An arginine stood out on the target, an ArsR/SmtB family transcription factor from Pseudomonadota, placing a positive charge at the edge of a leucine-rich helical surface. The starting design against this site was a helical minibinder of 63 residues.

Target sequence: MENEDAISALGALAQGTRLDTFRLLVRHEPDGLAAGDIVRQLDVPQNTLSAHLGILARAGLVRSARHSRSIIYRVDLDGLRALTLF

Starting binder sequence: SIRRAFRSKVAEVVADVLSDLREAAERASSDEGEETAEEADEFFASLPPEIRREVLRIMAEEA

That arginine, target R23, formed salt bridges with binder D16 and D20. Also on the binder's first helix, F6, V10, V14, V17 and L21 covered a surface that included target L10, F22, V26, L80 and L83. The second helix ran past target E29, D31, L77 and R81, and the following loop met target T84 and L85.

All structures and binding effects here came from computation rather than measurement. Each trial made substitutions in the reference, the best binder up to that point, and was compared with it.

## Trial 1: positions 10 and 20

With V to F at position 10 and D to Y at position 20, predicted engagement of the target waned sharply. Binder V10 had nestled against target L10, L83 and T84, while binder D20 had paired with target R23. The variant could not be placed reliably, so crowding by the rings and loss of the charge pair remained only plausible causes.

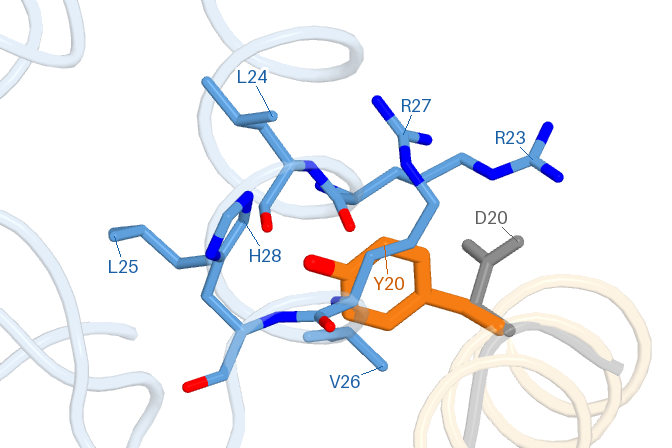
D to Y at position 20, overlaid on the earlier pose near target R23, V26 and R27, with the old side chain gray, the new one orange and target residues blue. In every panel, a dashed line is a polar contact in that particular model; the text goes by what most predictions agree on, which may be fewer bonds.

## Trial 2: positions 24 and 32

With A to T at position 24 and E to K at position 32 introduced, the binder's predicted affinity rose. Binder T24 kept alanine's contact with target R27 and added a hydrogen bond to its backbone. Binder K32 replaced a like-charge approach to target D31 with a salt bridge and touched target P30, as binder E35 now did too. The trial did not separate the two substitutions, and both were carried into the new reference.

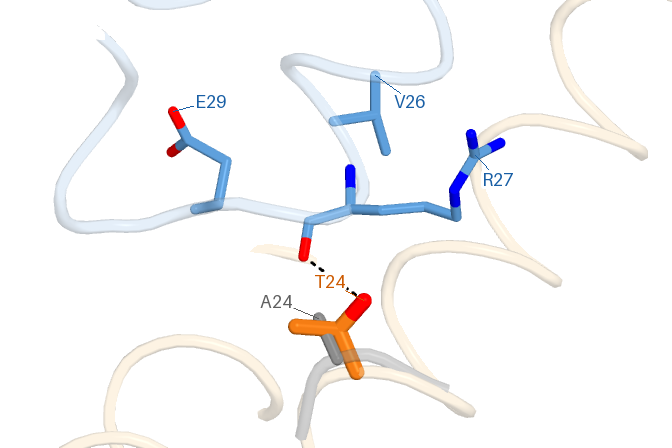
A to T at position 24, beside target V26, R27 and E29.

## Trial 3: positions 10 and 20

Given V to P at position 10 and D to A at position 20, the variant was expected to fall far short of the reference in binding. No dependable arrangement of the complex emerged. Proline may have distorted the first helix where it met target L10 and L83, and alanine could not supply the salt bridge to target R23.

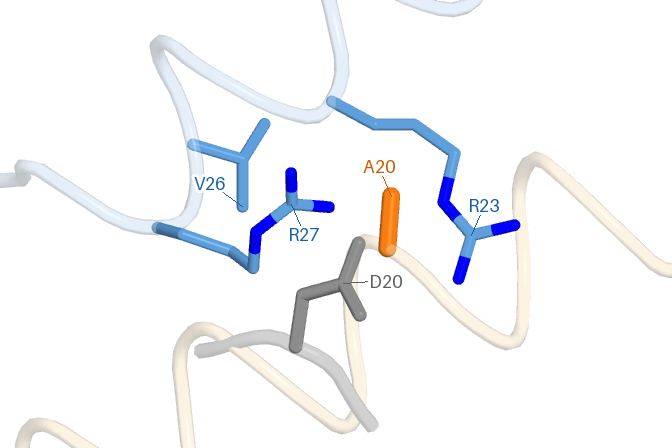
D to A at position 20, overlaid on the earlier pose beside target R23, V26 and R27.

## Trial 4: positions 3 and 47

The computed outcome of R to Y at position 3 and L to F at position 47 was a large loss of engagement. Binder Y3 still touched target F86, and binder F47 still touched target T84. However, binder F6 lost target L83, and binder V10 lost target L10 and T84, suggesting that one or both new rings disturbed the seating of the first helix.

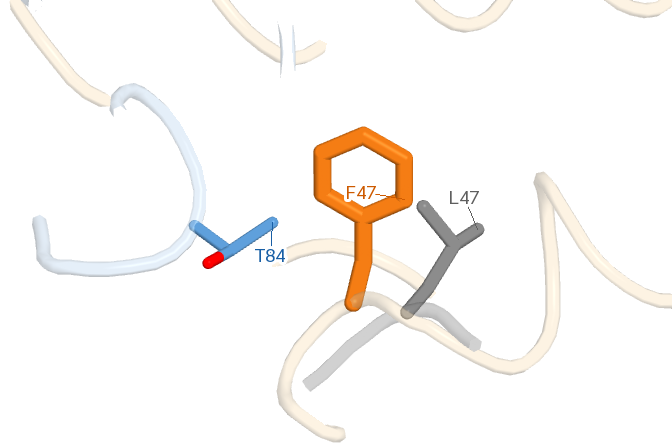
L to F at position 47, next to target T84.

## Trial 5: positions 35 and 39

In this binder, E to Q at positions 35 and 39 did not appreciably alter predicted binding. Binder Q35 stayed against target P30, and binder Q39 exchanged a like-charge approach to target E29 for a hydrogen bond. That seemingly friendlier pairing brought no net benefit, and neither substitution was kept.

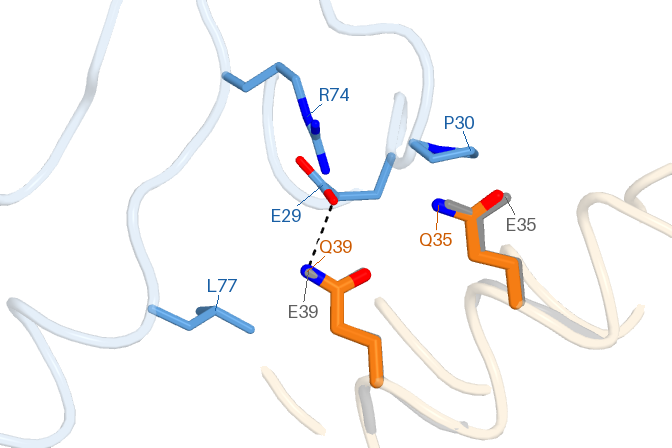
E to Q at positions 35 and 39, with target E29, P30, R74 and L77.

## Trial 6: positions 10 and 21

Modelled engagement by the variant carrying V to Y at position 10 and L to Q at position 21 waned greatly. Its placement was too uncertain to assign contacts. Tyrosine was perhaps too bulky for the space by target L10 and L83, while glutamine put a polar group where leucine had covered target V26.

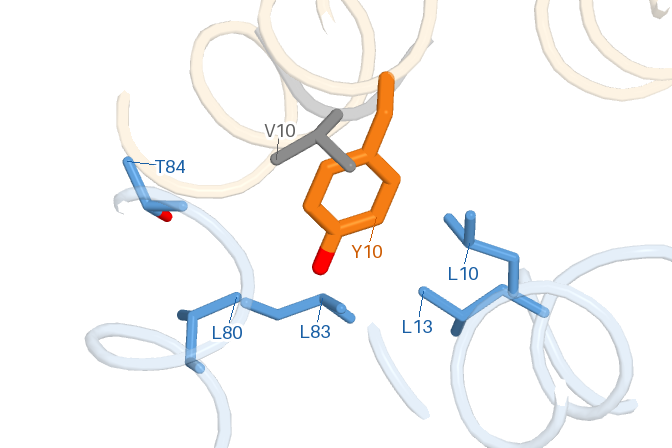
V to Y at position 10, among target L10, L13, L80, L83 and T84.

## Trial 7: positions 20 and 35

With D to N at position 20 and E to N at position 35 introduced, computed affinity fell. Binder N20 gave up the salt bridge to target R23, instead hydrogen bonding to the backbone of target V26 and touching target E29. Binder N35 let go of target P30. The first helix appeared to shift, since binder V13 gained target V26 and L80 while binder K9 and V10 lost target L10.

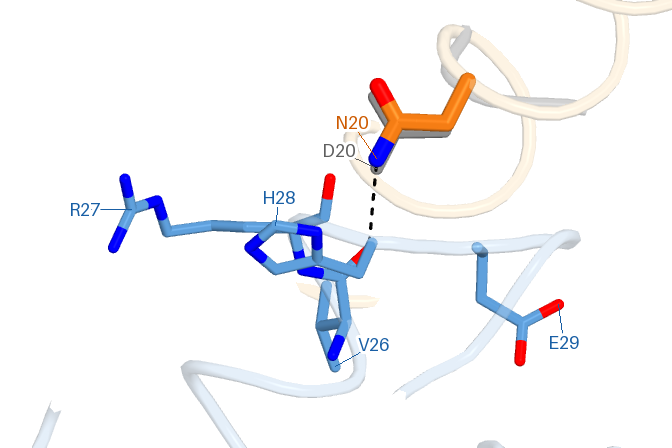
D to N at position 20, with the old binder overlaid on the new pose near target V26, R27 and E29.

## Trial 8: positions 43 and 59

Given F to L at position 43 and M to L at position 59, the variant was expected to surpass the reference in binding. Binder F43 had rested on target L77, L80 and R81, whereas L43 only grazed the last two. Position 59 had no persistent target contact before or after. Binder E39 gained a salt bridge to target R74, possibly because the second helix settled differently, though the contacts explained the gain only in part. This variant became the reference.

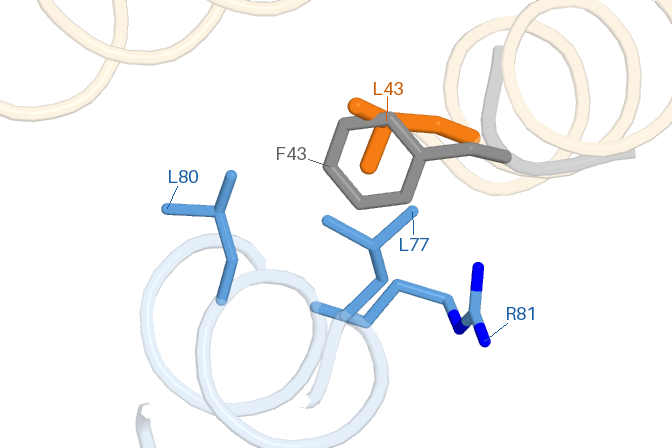
F to L at position 43, facing target L77, L80 and R81.

## Trial 9: positions 21 and 35

The predicted outcome of L to M at position 21 and E to G at position 35 was a loss of engagement. Binder M21 reached target L77 in place of V26 and E29, and binder G35 and K32 both lost their packing against target P30. Binder D20 gained a salt bridge to target R27 but left target V26, and binder T24 no longer leaned on target R27. Redirected packing or a helix loosened by glycine could have been responsible.

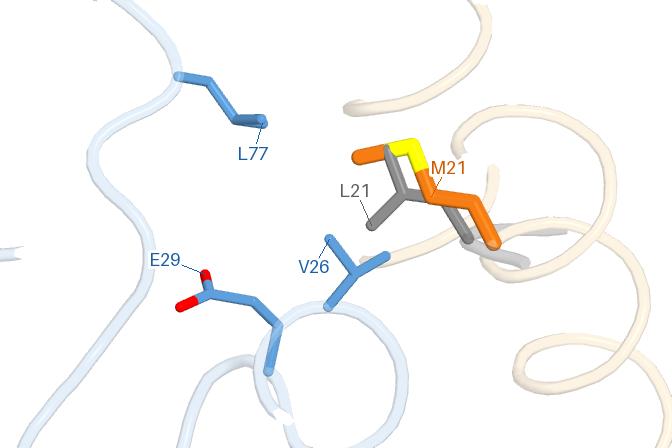
L to M at position 21, with target V26, E29 and L77.

## Trial 10: positions 6 and 21

In this binder, F to A at position 6 and L to P at position 21 greatly reduced predicted binding. No trustworthy bound structure resulted. Alanine removed a ring that had spanned target A6, L10, L83 and F86, and proline probably strained the helix opposite target V26. Either might have sufficed.

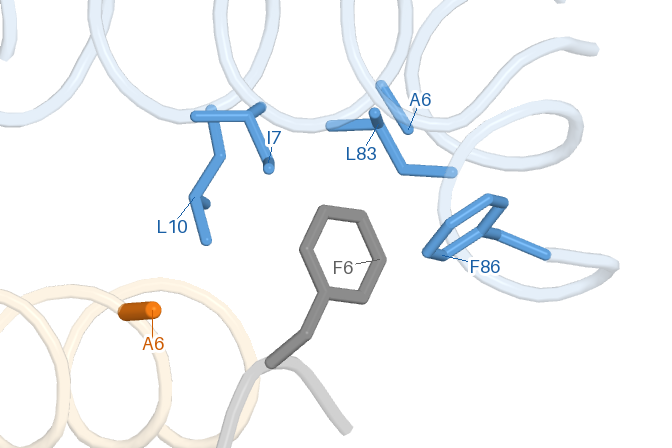
F to A at position 6, overlaid on the earlier pose among target A6, L10, L83 and F86.

## Trial 11: positions 2 and 32

With I to S at position 2 and K to E at position 32, modelled engagement persisted essentially unchanged. Neither residue at position 2 held on to the target. Binder E32 still touched target P30 but faced target D31 with a like charge again. The salt bridge thus seemed dispensable, pointing indirectly to binder T24 as the likelier source of the gain in trial 2. The reference kept I2 and K32.

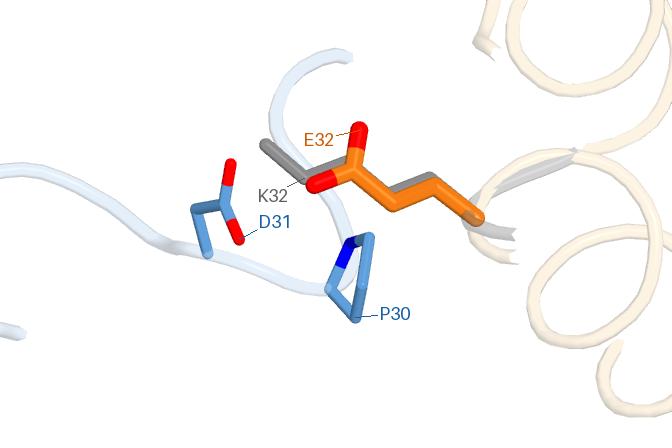
K to E at position 32, beside target P30 and D31.

## Trial 12: positions 20 and 43

With D to W at position 20 and L to I at position 43 introduced, predicted affinity fell steeply. The binder found no well-defined position on the target. Tryptophan could not replace the charge pair with target R23, and isoleucine, whose branching suits helices less well, replaced a leucine that had only brushed the target. Position 20 seemed the likelier cause, but was not isolated.

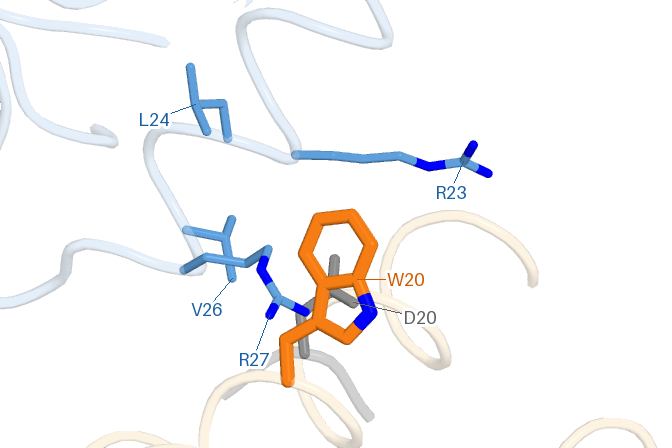
D to W at position 20, near target R23, V26 and R27.

## Trial 13: positions 46 and 47

Given S to G at position 46 and L to F at position 47, the variant was expected to bind far less well than the reference. Binder G46 lost serine's contact with target R81, while binder F47 stayed on target T84. Binder L43 gained target L80, but binder V10, E39 and P48 lost their packing on target T84, E29 and L85, respectively. As in trial 4, F47 accompanied looser contact at binder V10, suggesting that the ring displaced its neighbours.

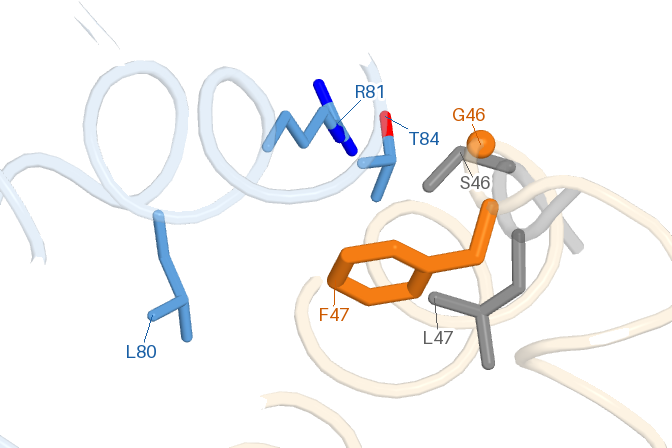
S to G at position 46 and L to F at position 47, with target L80, R81 and T84.

## Trial 14: positions 20 and 35

The modelled outcome of D to Y at position 20 and E to K at position 35 was a large loss of engagement. Binder Y20 lay against target R23, V26 and R27 and hydrogen bonded to the last, but the salt bridge was gone, and binder D16 lost its packing on target R23. Binder K35 still touched target P30. The ring's contacts apparently did not compensate for the carboxylate, although the charge reversal at position 35 may have contributed.

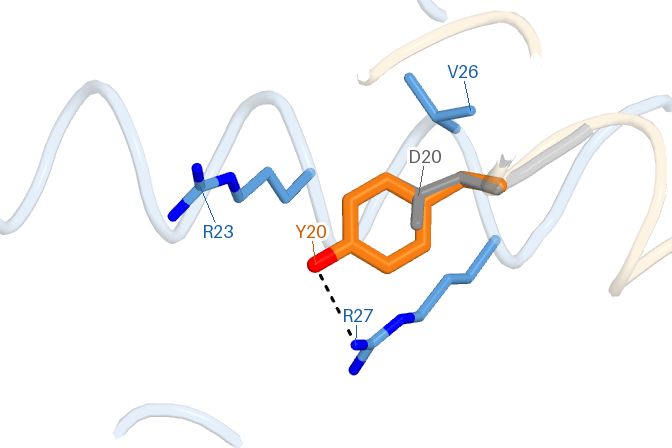
D to Y at position 20, against target R23, V26 and R27.

## Trial 15: positions 10 and 39

In this binder, V to Q at position 10 and E to Q at position 39 reduced computed binding severely. Binder Q10 hydrogen bonded to the backbone of target L83 but left target L10 and T84, while binder F6 and V14 lost target L83 and L80, respectively. Binder Q39 traded the salt bridge with target R74 for a hydrogen bond to target E29. A polar group in the hydrophobic patch was the main suspect, since Q39 had been tolerated in trial 5, though that trial predated the salt bridge.

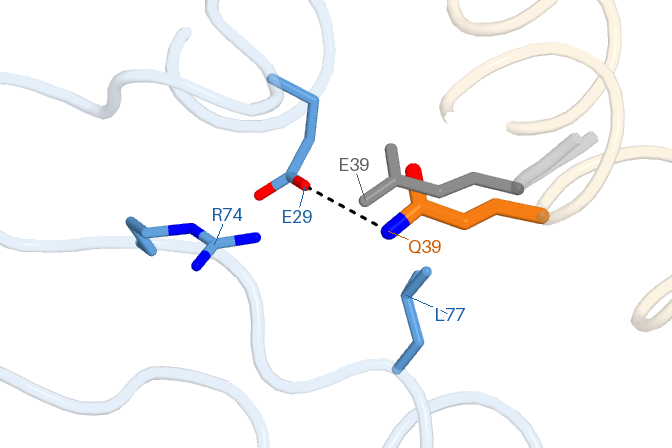
E to Q at position 39, with target E29, R74 and L77.

## Trial 16: positions 13 and 42

Predicted engagement by the variant with V to L at position 13 and E to Q at position 42 stayed about the same. The binder's new leucine settled against target L13 and L80, which valine had only skimmed, and position 42 remained at the fringe of target R81. Binder L43 gained target L80, but binder V17 lost target F22, perhaps offsetting the added packing. Neither substitution was kept.

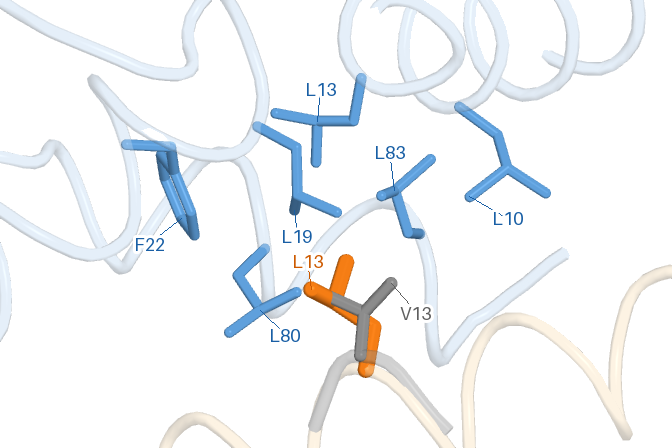
V to L at position 13, among target L10, L13, F22, L80 and L83.

## Trial 17: positions 6 and 17

With F to W at position 6 and V to S at position 17 introduced, expected affinity fell. Binder W6 retained target L10, L83 and F86, exchanging target A6 for T84. Binder S17 scarcely reached target F22, V26 and L80, which valine had covered. Losing that nonpolar cover was a plausible cause, though the larger ring could not be cleared. The reference was retained.

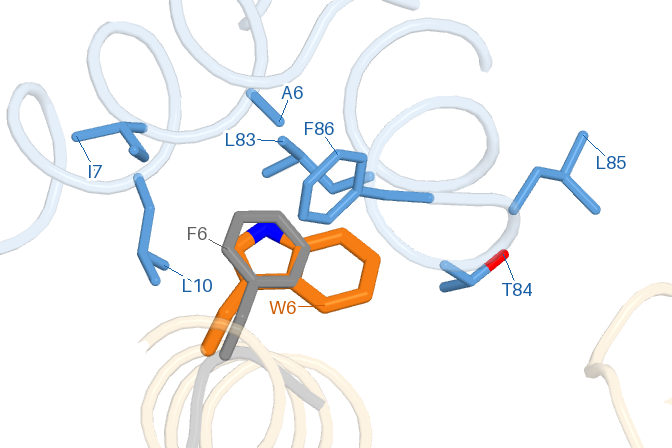
F to W at position 6, among target A6, L10, L83, T84 and F86.

## The final design and the target's preferences

The best design was the reference established in trial 8, predicted to bind far better than the start. It carried A to T at position 24, E to K at position 32, F to L at position 43 and M to L at position 59.

Final binder sequence: SIRRAFRSKVAEVVADVLSDLRETAERASSDKGEETAEEADELFASLPPEIRREVLRILAEEA

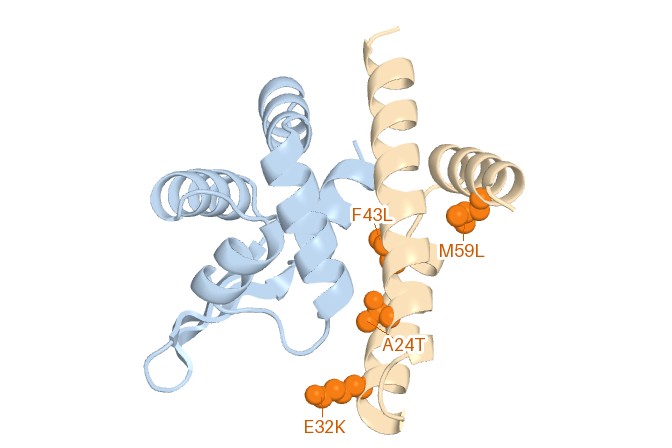
The final complex, with the target pale blue, the binder pale orange and side chains that differ from the start as orange spheres.

The predictions favored keeping the nonpolar face of the binder's first helix: an aromatic F6, compact V10, V14 and V17, and L21 over target V26. Beside it, they favored acidic D16 and D20 paired with target R23. Every variant that replaced V10, D20 or L21 lost predicted binding, although each carried a second substitution, and the roles of V14 and D16 were inferred from contacts alone.

At the edges, the predictions favored binder T24 bonding to the backbone of target R27, leucine at position 43 (tested together with L59), and binder L47 against target T84. Charge matching near target E29 and D31 seemed to matter little, as did added packing at binder position 13. They argued against proline in the first helix, bulky or polar residues at position 10, polar residues at positions 17 and 21, any uncharged replacement tried at position 20, and phenylalanine at position 47.